Designing a minibinder for the bacterial ATP synthase epsilon chain

Target, the bacterial ATP synthase epsilon chain: MRRTLTLRLQTPAGEEQQDSLIALRLETPDGARGVLPGHESALVLLAPGVGRYRVEDASEPRYFAAEAGLAWIGPEEVRLVSRWIARAPSLAALVRLVERRREVRGRLEESARRQVERHEVATRRALAKLQREVSW

Starting binder: MSEDETKPLTKEEAEKYAKEGIEAVKKVSNNKELLDILEKEAPESFQTFDGGLELFEKIVRKLPNLSKKEQKVLFDTFMKVYEALAEKNKQ

Here is the predicted structure of the unmutated complex.
Amino acid sequence: MRRTLTLRLQTPAGEEQQDSLIALRLETPDGARGVLPGHESALVLLAPGVGRYRVEDASEPRYFAAEAGLAWIGPEEVRLVSRWIARAPSLAALVRLVERRREVRGRLEESARRQVERHEVATRRALAKLQREVSW
Amino acid sequence: MSEDETKPLTKEEAEKYAKEGIEAVKKVSNNKELLDILEKEAPESFQTFDGGLELFEKIVRKLPNLSKKEQKVLFDTFMKVYEALAEKNKQ
Repeated sequence: MRRTLTLRLQTPAGEEQQDSLIALRLETPDGARGVLPGHESALVLLAPGVGRYRVEDASEPRYFAAEAGLAWIGPEEVRLVSRWIARAPSLAALVRLVERRREVRGRLEESARRQVERHEVATRRALAKLQREVSW
Repeated sequence: MSEDETKPLTKEEAEKYAKEGIEAVKKVSNNKELLDILEKEAPESFQTFDGGLELFEKIVRKLPNLSKKEQKVLFDTFMKVYEALAEKNKQ
């Protein structure tokens, strides 16, 4: 039987969970990091950007965007903690969610505006890179 | 609930979580630099989500050779603070 990961996404709004991942890619300050089932346990920083994962029974990858945070990686589970995480079935849908995030943050505070702008640059750079590259 | 509008923990609450975290770290670590950073910065940093995140980012960057036990205890400490912040903001 193929080993799988559970991905747990934690934000102030609540927790979401996705079972049966066969692969996960997330952004760290040192670049993208791939995680497969059986990965050695580690605490890593989560950089603002776009992540991607594959579910065992799905034909298409799925995507998420996140702001800075933390990740606990384990052999059967990855836990992401961030102020904001959004999942989407496509890159186009994800771009819309990121754009809505920018508008909400831009109306609230100067510090939030700076952080949203940095996140959007990272997200757009990662999306452009994914579209150019053959991802696994 | 607005994802950007979070109430901080009180100073007393944050100091409680900082003490608990430091005690937990002491059980698995004799790293003086780690403990010094936590003792000096955690009581204030744990008042907000962003403060806690900045502190743990600083620790990970300054101390790249922490043991797996140390890493786990640190993550669990952050999760307790995160859960407390989330609970305060459910109202």

All structures and effects on binding here are computed from a model of the interface, not measured.

Trial 1. In the starting binder, the first parent, loop residue Asp4 forms salt bridges with target Arg101 and Arg105, while Gln71 and Lys72 in helix 4 lie against target Trp72. Are the binder replacements p.Asp4Ala, p.Gln71Trp and p.Lys72Met worth making?

Prediction: Probably not; binding is expected to fall sharply. The variant cannot be placed reliably on the target, so no contacts explain the loss.

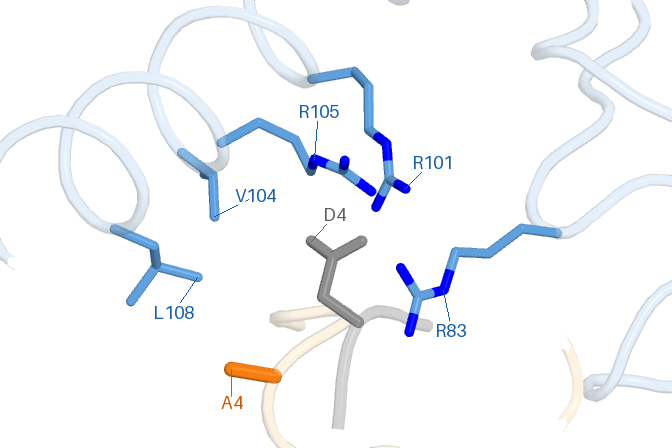
Binder p.Asp4Ala near target Arg83, Arg101 and Arg105, with the old side chain gray, the new one orange and target residues blue. The close-ups each come from a single predicted structure, whose polar contacts are dashed; the discussion ignores those that don't recur across predictions.

Trial 2. Binder Glu3 pairs with target Arg101, Glu57 in helix 3 touches target Leu45, and Lys68 in helix 4 pairs with target Glu40. Keep or toss p.Glu3Pro, p.Glu57Leu and p.Lys68Arg?

Prediction: Either; modelled binding is about the same, and the parent stays. Pro3 loses the salt bridge, Leu57 meets target Leu70, and Arg68 hydrogen-bonds to the backbone of target Ser41. Gains and losses may cancel.

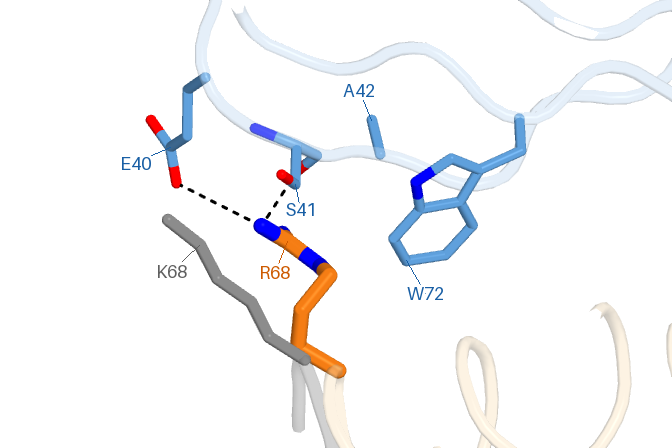
Binder p.Lys68Arg beside target Glu40, Ser41, Ala42 and Trp72.

Trial 3. Binder Phe75 in helix 4 sits among target Leu43, Trp72, Arg79 and Val81; Arg61 in helix 3 touches target Leu45, and Glu3 pairs with target Arg101. Would p.Glu3Met, p.Arg61Ala and p.Phe75Leu make binding weaker or stronger?

Prediction: Weaker, most likely. Met3 finds target Pro12 and Arg83, but Ala61 has no lasting partner and Leu75 retains only target Trp72. Leucine is probably too small to cover the surface the ring did.

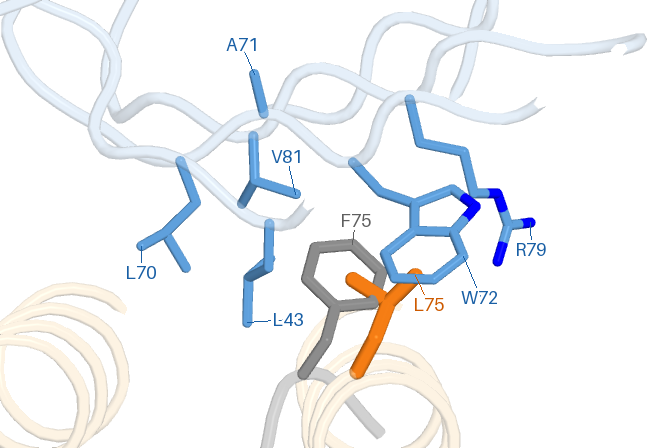
Binder p.Phe75Leu among target Leu43, Trp72, Arg79 and Val81.

Trial 4. Binder Glu57 and Val60 in helix 3 both rest on target Leu45, and Glu3 pairs with target Arg101. Is there anything to gain from p.Glu3Phe, p.Glu57Val and p.Val60Ala?

Prediction: Probably not; a large drop in binding is predicted. Phe3 makes no stable contact, and Val57 only grazes target Leu45, though Ala60 still reaches it. Two shorter side chains may cover that leucine poorly.

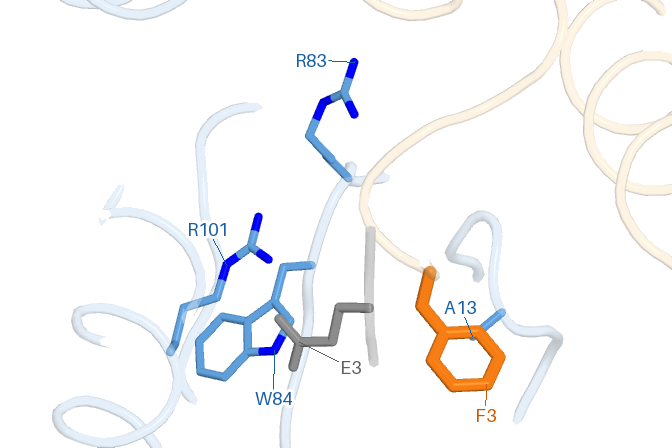
Binder p.Glu3Phe with target Ala13, Arg83, Trp84 and Arg101.

Trial 5. Binder Asp4 bridges target Arg101 and Arg105, Glu57 touches target Leu45, and Phe75 spans the patch around target Leu43 and Val81. Keep or toss p.Asp4Trp, p.Glu57Ala and p.Phe75Leu?

Prediction: Toss; computed binding is far worse. Trp4 lies against target Arg101 and Leu108 but cannot form salt bridges, Ala57 hardly reaches target Leu45, and Leu75 again holds only target Trp72. Lost charge pairing and thinner packing may both contribute.

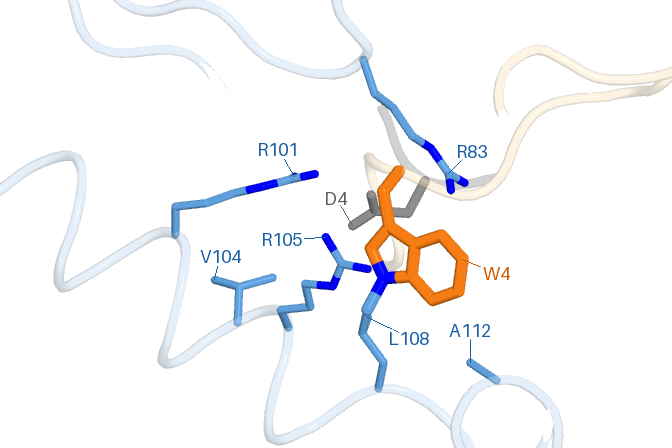
Binder p.Asp4Trp near target Arg101, Arg105 and Leu108.

Trial 6. Binder Glu3, Glu57 and Lys72 contact target Arg101, Leu45 and Trp72, respectively. Would a variant with p.Glu3Leu, p.Glu57Ala and p.Lys72Ser bind more weakly than the parent, or more strongly?

Prediction: Much more weakly, most likely. No dependable bound arrangement emerges. Trimming side chains on two helices could cost packing, but that is conjecture.

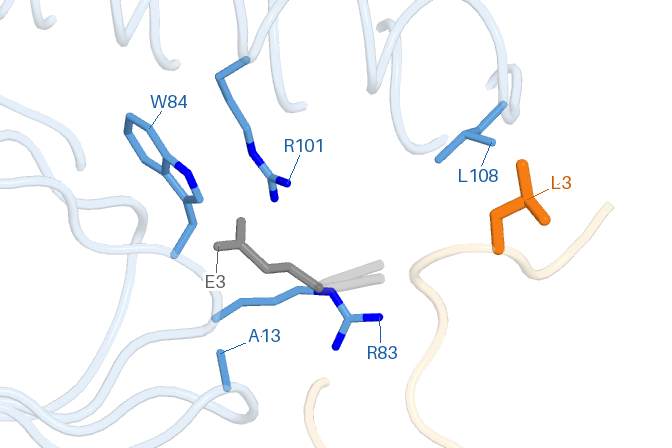
Binder p.Glu3Leu, overlaid on the parent's pose, with target Arg83, Trp84 and Arg101.

Trial 7. In binder helix 4, Gln71 hydrogen-bonds to the backbone of target Leu43, Lys72 touches target Trp72, and Phe78 touches target Leu70 and Val81. Are p.Gln71Ser, p.Lys72Val and p.Phe78Tyr worth it?

Prediction: Probably not; binding is predicted to fall. Val72 and Tyr78 keep the old partners, but Ser71 loses the hydrogen bond and only brushes the target. Serine may be too short here.

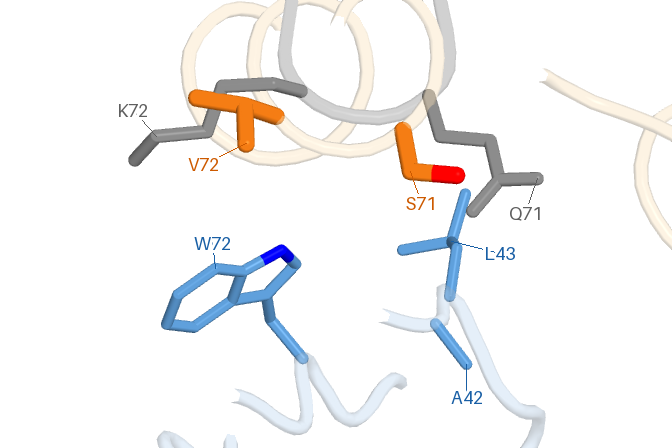
Binder p.Gln71Ser and p.Lys72Val beside target Ala42, Leu43 and Trp72.

Trial 8. Binder Glu57 rests on target Leu45, Lys72 on target Trp72, and Phe78 on target Leu70 and Val81. Keep or toss p.Glu57Met, p.Lys72Trp and p.Phe78Val?

Prediction: Toss; modelled binding worsens greatly. Met57 adds target Ala68, Gly69 and Leu70, and the new tryptophan still meets target Trp72. However, Val78 loses touch with the target and binder Met79 leaves target Val81, so looser helix 4 packing may outweigh the additions.

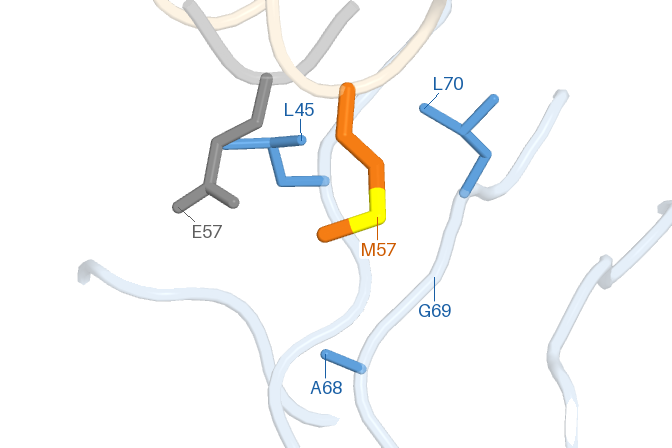
Binder p.Glu57Met with target Leu45, Ala68, Gly69 and Leu70.

Trial 9. Binder Phe49 in helix 3 covers target Val81, Ser82 and Arg83; Asp4 bridges target Arg101 and Arg105, and Arg61 touches target Leu45. Would p.Asp4Glu, p.Phe49Gly and p.Arg61Ile weaken binding or strengthen it?

Prediction: Probably neither; computed binding is roughly equal. Glu4 and Ile61 hold no regular contacts, and Gly49 just skims target Pro12. Binder Phe75 gains target Leu70 and Ala71, which may compensate.

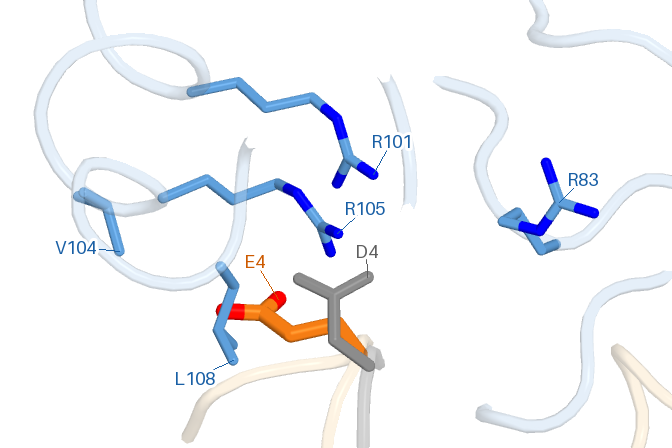
Binder p.Asp4Glu near target Arg83, Arg101 and Arg105.

Trial 10. Binder Phe49 and Phe75 both touch target Val81 among other residues, and Phe56 in helix 3 touches target Leu70. Would p.Phe49Asn, p.Phe56Leu and p.Phe75Leu be worthwhile?

Prediction: Probably not; weaker binding is expected. Leu56 keeps target Leu70, but Asn49 only grazes target Pro12, and Leu75 is once more left with target Trp72. Removing three rings probably buries less hydrophobic surface.

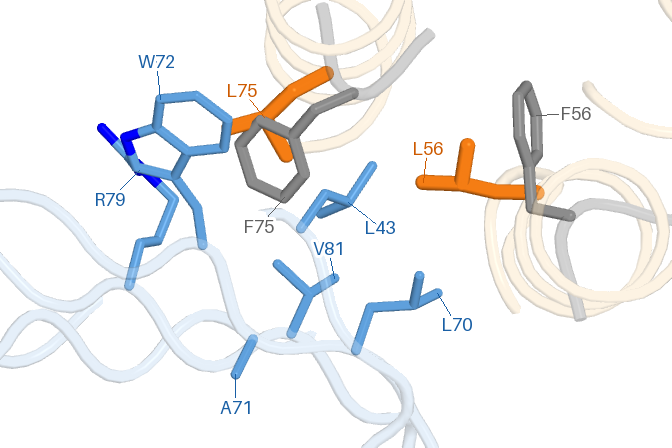
Binder p.Phe75Leu and p.Phe56Leu among target Leu43, Leu70, Trp72 and Val81.

Trial 11. In binder helix 4, Lys68 pairs with target Glu40, Lys72 touches target Trp72, and Tyr82 meets target Gln10, Thr11, Pro12 and Val81, hydrogen-bonding to the Thr11 backbone. Keep or toss p.Lys68Arg, p.Lys72Leu and p.Tyr82Thr?

Prediction: Keep; predicted binding improves greatly, and this variant becomes the parent. Arg68 holds both target Glu40 and the Ser41 backbone, as its branched tip allows. Leu72 lies on target Trp72, and Thr82 keeps tyrosine's neighbours without the hydrogen bond. Binder Phe75 gains target Leu70 and Ala71, and binder Asp76 pairs with target Arg79. Helix 4 may be seated better, though no single replacement can take the credit.

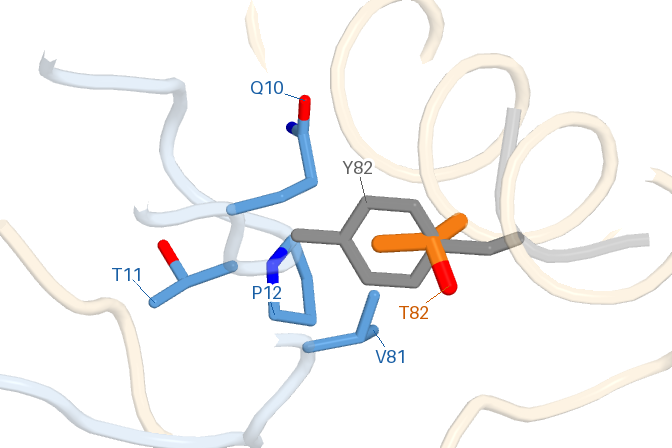
Binder p.Tyr82Thr beside target Gln10, Thr11, Pro12 and Val81.

Trial 12. Binder Glu3 now makes a backbone hydrogen bond to target Arg83, Arg68 holds target Glu40 and Ser41, and Leu72 touches target Trp72. Would p.Glu3His, p.Arg68Ser and p.Leu72Asp leave binding weaker or stronger?

Prediction: Far weaker, most likely. His3 keeps the backbone bond, and Ser68 bonds to target Ser41 but loses the salt bridge. Asp72 pairs with target Arg79, yet its carboxylate may be a poor neighbour for the ring of target Trp72.

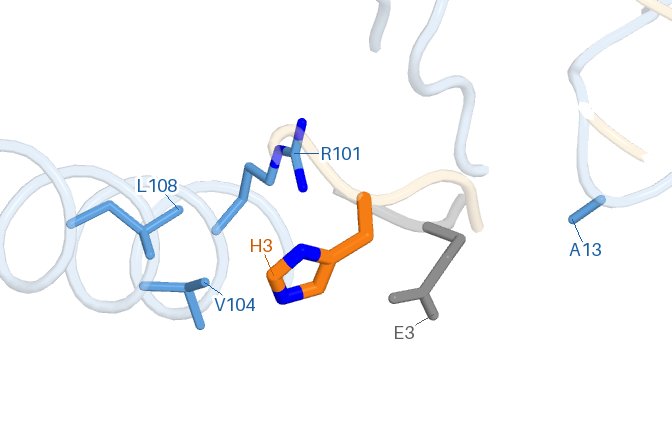
Binder p.Glu3His with target Ala13, Arg101, Val104 and Leu108.

Trial 13. In binder helix 3, Asp50 pairs with target Arg83, Leu53 touches target Ala68 and Gly69, and Phe56 touches target Leu70. Are p.Asp50Gly, p.Leu53Phe and p.Phe56Leu worth making?

Prediction: Not for binding; no real change is expected. Gly50 gives up the salt bridge, while Phe53 joins Leu56 on target Leu70. Extra packing may offset the lost charge pair.

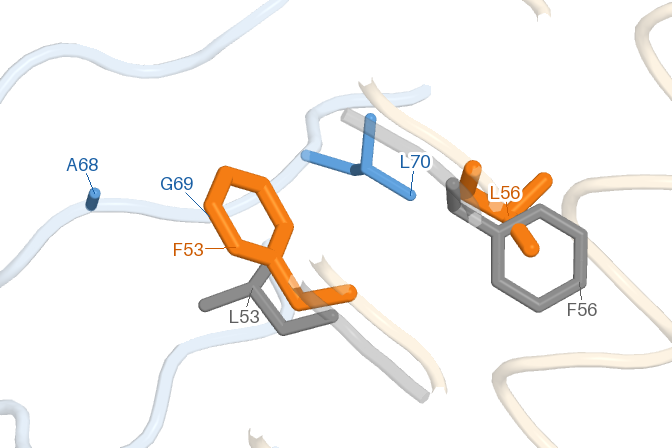
Binder p.Leu53Phe and p.Phe56Leu beside target Ala68, Gly69 and Leu70.

Trial 14. Binder Leu53 lies on target Ala68 and Gly69, Glu57 on target Leu45, and Leu72 on target Trp72. Keep or toss p.Leu53Phe, p.Glu57Gln and p.Leu72Ile?

Prediction: Toss; modelled binding worsens. All three positions keep their partners, and Phe53 adds target Leu70, so the contacts do not explain the decline.

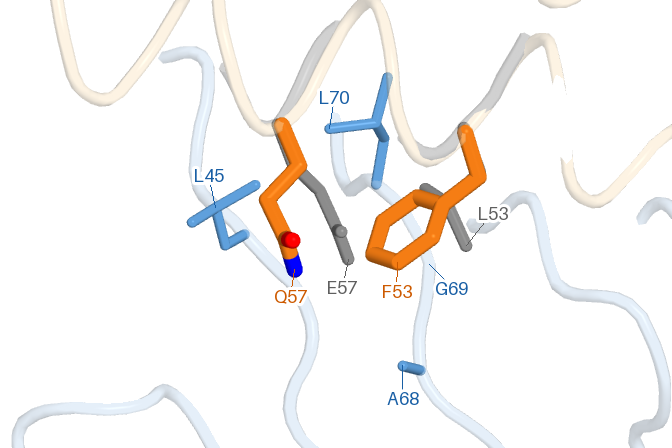
Binder p.Leu53Phe and p.Glu57Gln with target Leu45, Ala68, Gly69 and Leu70.

Trial 15. Binder loop residue Ser2 has no fixed partner. Phe49 and Thr82 share target Pro12 and Val81, the threonine also reaching target Gln10 and Thr11. Would p.Ser2Trp, p.Phe49Ser and p.Thr82Asn make binding weaker or stronger?

Prediction: Much weaker, most likely. Trp2 finds no partner either, Ser49 keeps only target Pro12, and Asn82 only target Val81. These polar side chains may cover the patch poorly, although the earlier glycine variant shows that losing Phe49 can be tolerated.

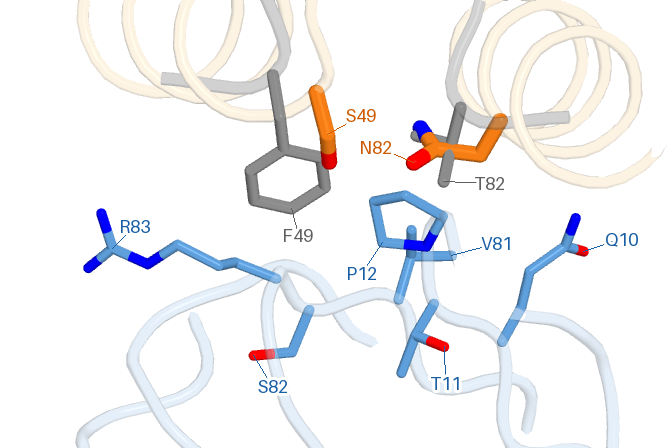
Binder p.Thr82Asn and p.Phe49Ser near target Gln10, Pro12, Val81 and Arg83.

Trial 16. Binder Val60 touches target Leu43 and Leu45, Phe75 nestles among target Leu43, Leu70, Ala71, Trp72, Arg79 and Val81, and Asp76 pairs with target Arg79. Are p.Val60Met, p.Phe75Tyr and p.Asp76Lys worth it?

Prediction: Probably not; binding is predicted to fall steeply. Met60 adds target Val44, but Lys76 loses the salt bridge. Tyr75 hydrogen-bonds to target Arg79 and otherwise keeps only target Trp72. Its hydroxyl may draw the ring away from the nonpolar surface.

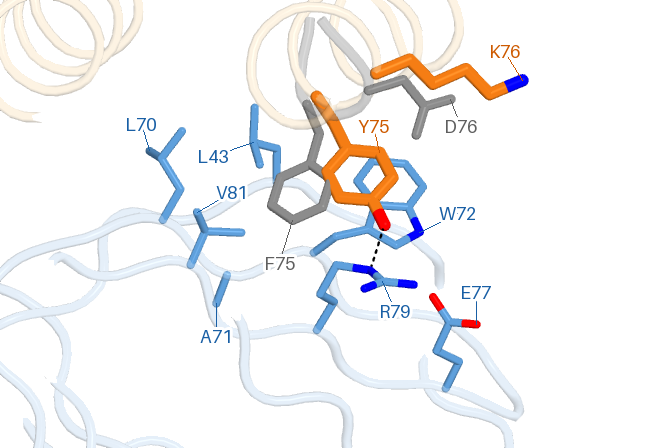
Binder p.Phe75Tyr and p.Asp76Lys among target Leu43, Trp72, Arg79 and Val81.

Trial 17. Binder Glu3 has a backbone bond to target Arg83, Arg61 touches target Leu45, and Asn89 in helix 4 skims target Pro12 and Ala13. Keep or toss p.Glu3Ile, p.Arg61Trp and p.Asn89Thr?

Prediction: Either; computed binding is essentially unaffected, and the parent stays. Ile3 meets target Ala13, Trp61 touches target Pro29 and Leu45, and Thr89 makes no lasting contact. These exchanges may be too peripheral to matter.

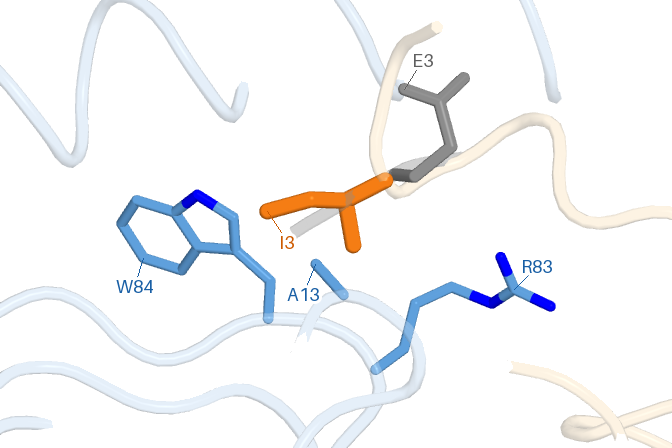
Binder p.Glu3Ile beside target Ala13, Arg83 and Trp84.

Trial 18. Binder Phe56 touches target Leu70, Phe75 covers the patch around target Leu43 and Trp72, and Thr82 meets target Gln10, Thr11, Pro12 and Val81. Would p.Phe56Leu, p.Phe75Trp and p.Thr82Phe weaken binding or strengthen it?

Prediction: Strengthen it, most likely, and this variant becomes the parent. Leu56 keeps target Leu70, Phe82 holds only target Val81, and Trp75 retains all the old ring's partners. Its larger ring may cover them more fully, but the replacements are not tested separately.

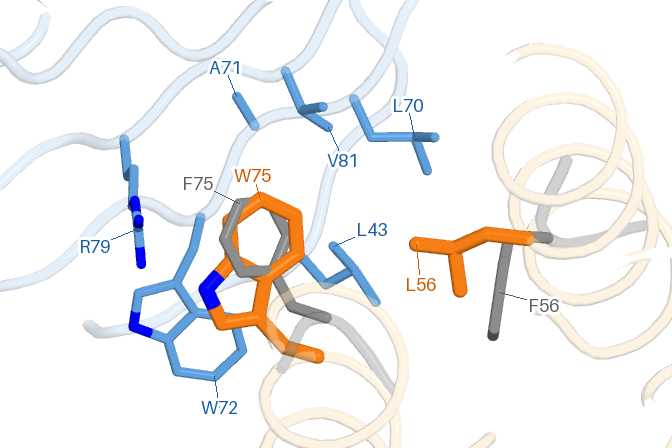
Binder p.Phe75Trp and p.Phe56Leu among target Leu43, Leu70, Trp72 and Val81.

Trial 19. Binder Leu56, Glu57 and Leu72 touch target Leu70, Leu45 and Trp72, respectively. Would p.Leu56Met, p.Glu57Asp and p.Leu72Lys be worthwhile?

Prediction: Not for binding; little change is expected, and the parent stays. Each position keeps its partner, and Met56 adds target Leu43. Lysine's hydrocarbon stem can apparently stand in for leucine against target Trp72.

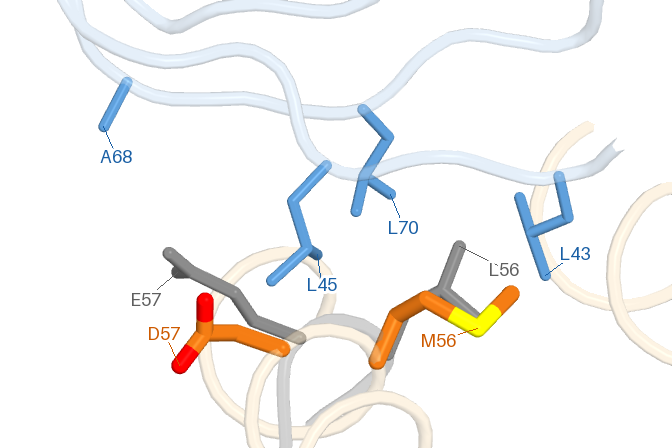
Binder p.Leu56Met and p.Glu57Asp with target Leu43, Leu45 and Leu70.

The best design overall comes from trial 18 and is predicted to bind far better than the start. It carries p.Phe56Leu, p.Lys68Arg, p.Lys72Leu, p.Phe75Trp and p.Tyr82Phe, the last by way of threonine.

Final binder: MSEDETKPLTKEEAEKYAKEGIEAVKKVSNNKELLDILEKEAPESFQTFDGGLELLEKIVRKLPNLSRKEQLVLWDTFMKVFEALAEKNKQ

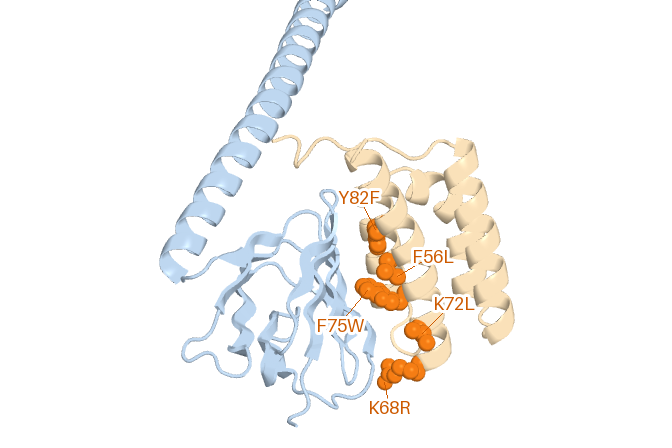
The whole final complex, with the target pale blue, the binder pale orange and side chains that differ from the start as orange spheres.

What does this target want from a binder? Every trial combines replacements, so lessons about single positions are inferences. Above all, the predictions favor covering the target's strand surface at Leu43, Leu45, Leu70, Trp72 and Val81 with binder helices 3 and 4. Binder position 75 is central and does best with a large hydrophobic ring, tryptophan or phenylalanine. Around it, the favored designs keep nonpolar side chains at binder positions 49, 53, 56, 60 and 79, and leucine at 72, where lysine also serves. Both threonine and phenylalanine appear at binder position 82 in improved designs.

At the rim, the predictions favor binder Arg68 against target Glu40 and Ser41. The best design also retains binder Gln71 against target Leu43 and Trp72, and offers acids to the target's arginines: binder Asp4 to Arg101 and Arg105, Asp50 to Arg83, and Glu83 to Arg79. Some of these pairs can be lost without a net predicted cost.

The predictions disfavor variants with leucine or tyrosine at binder position 75, serine at 68 or 71, serine or aspartate at 72, lysine at 76, valine at 78 or asparagine at 82. New contacts at the edges seldom appear to make up for thinner packing at the centre.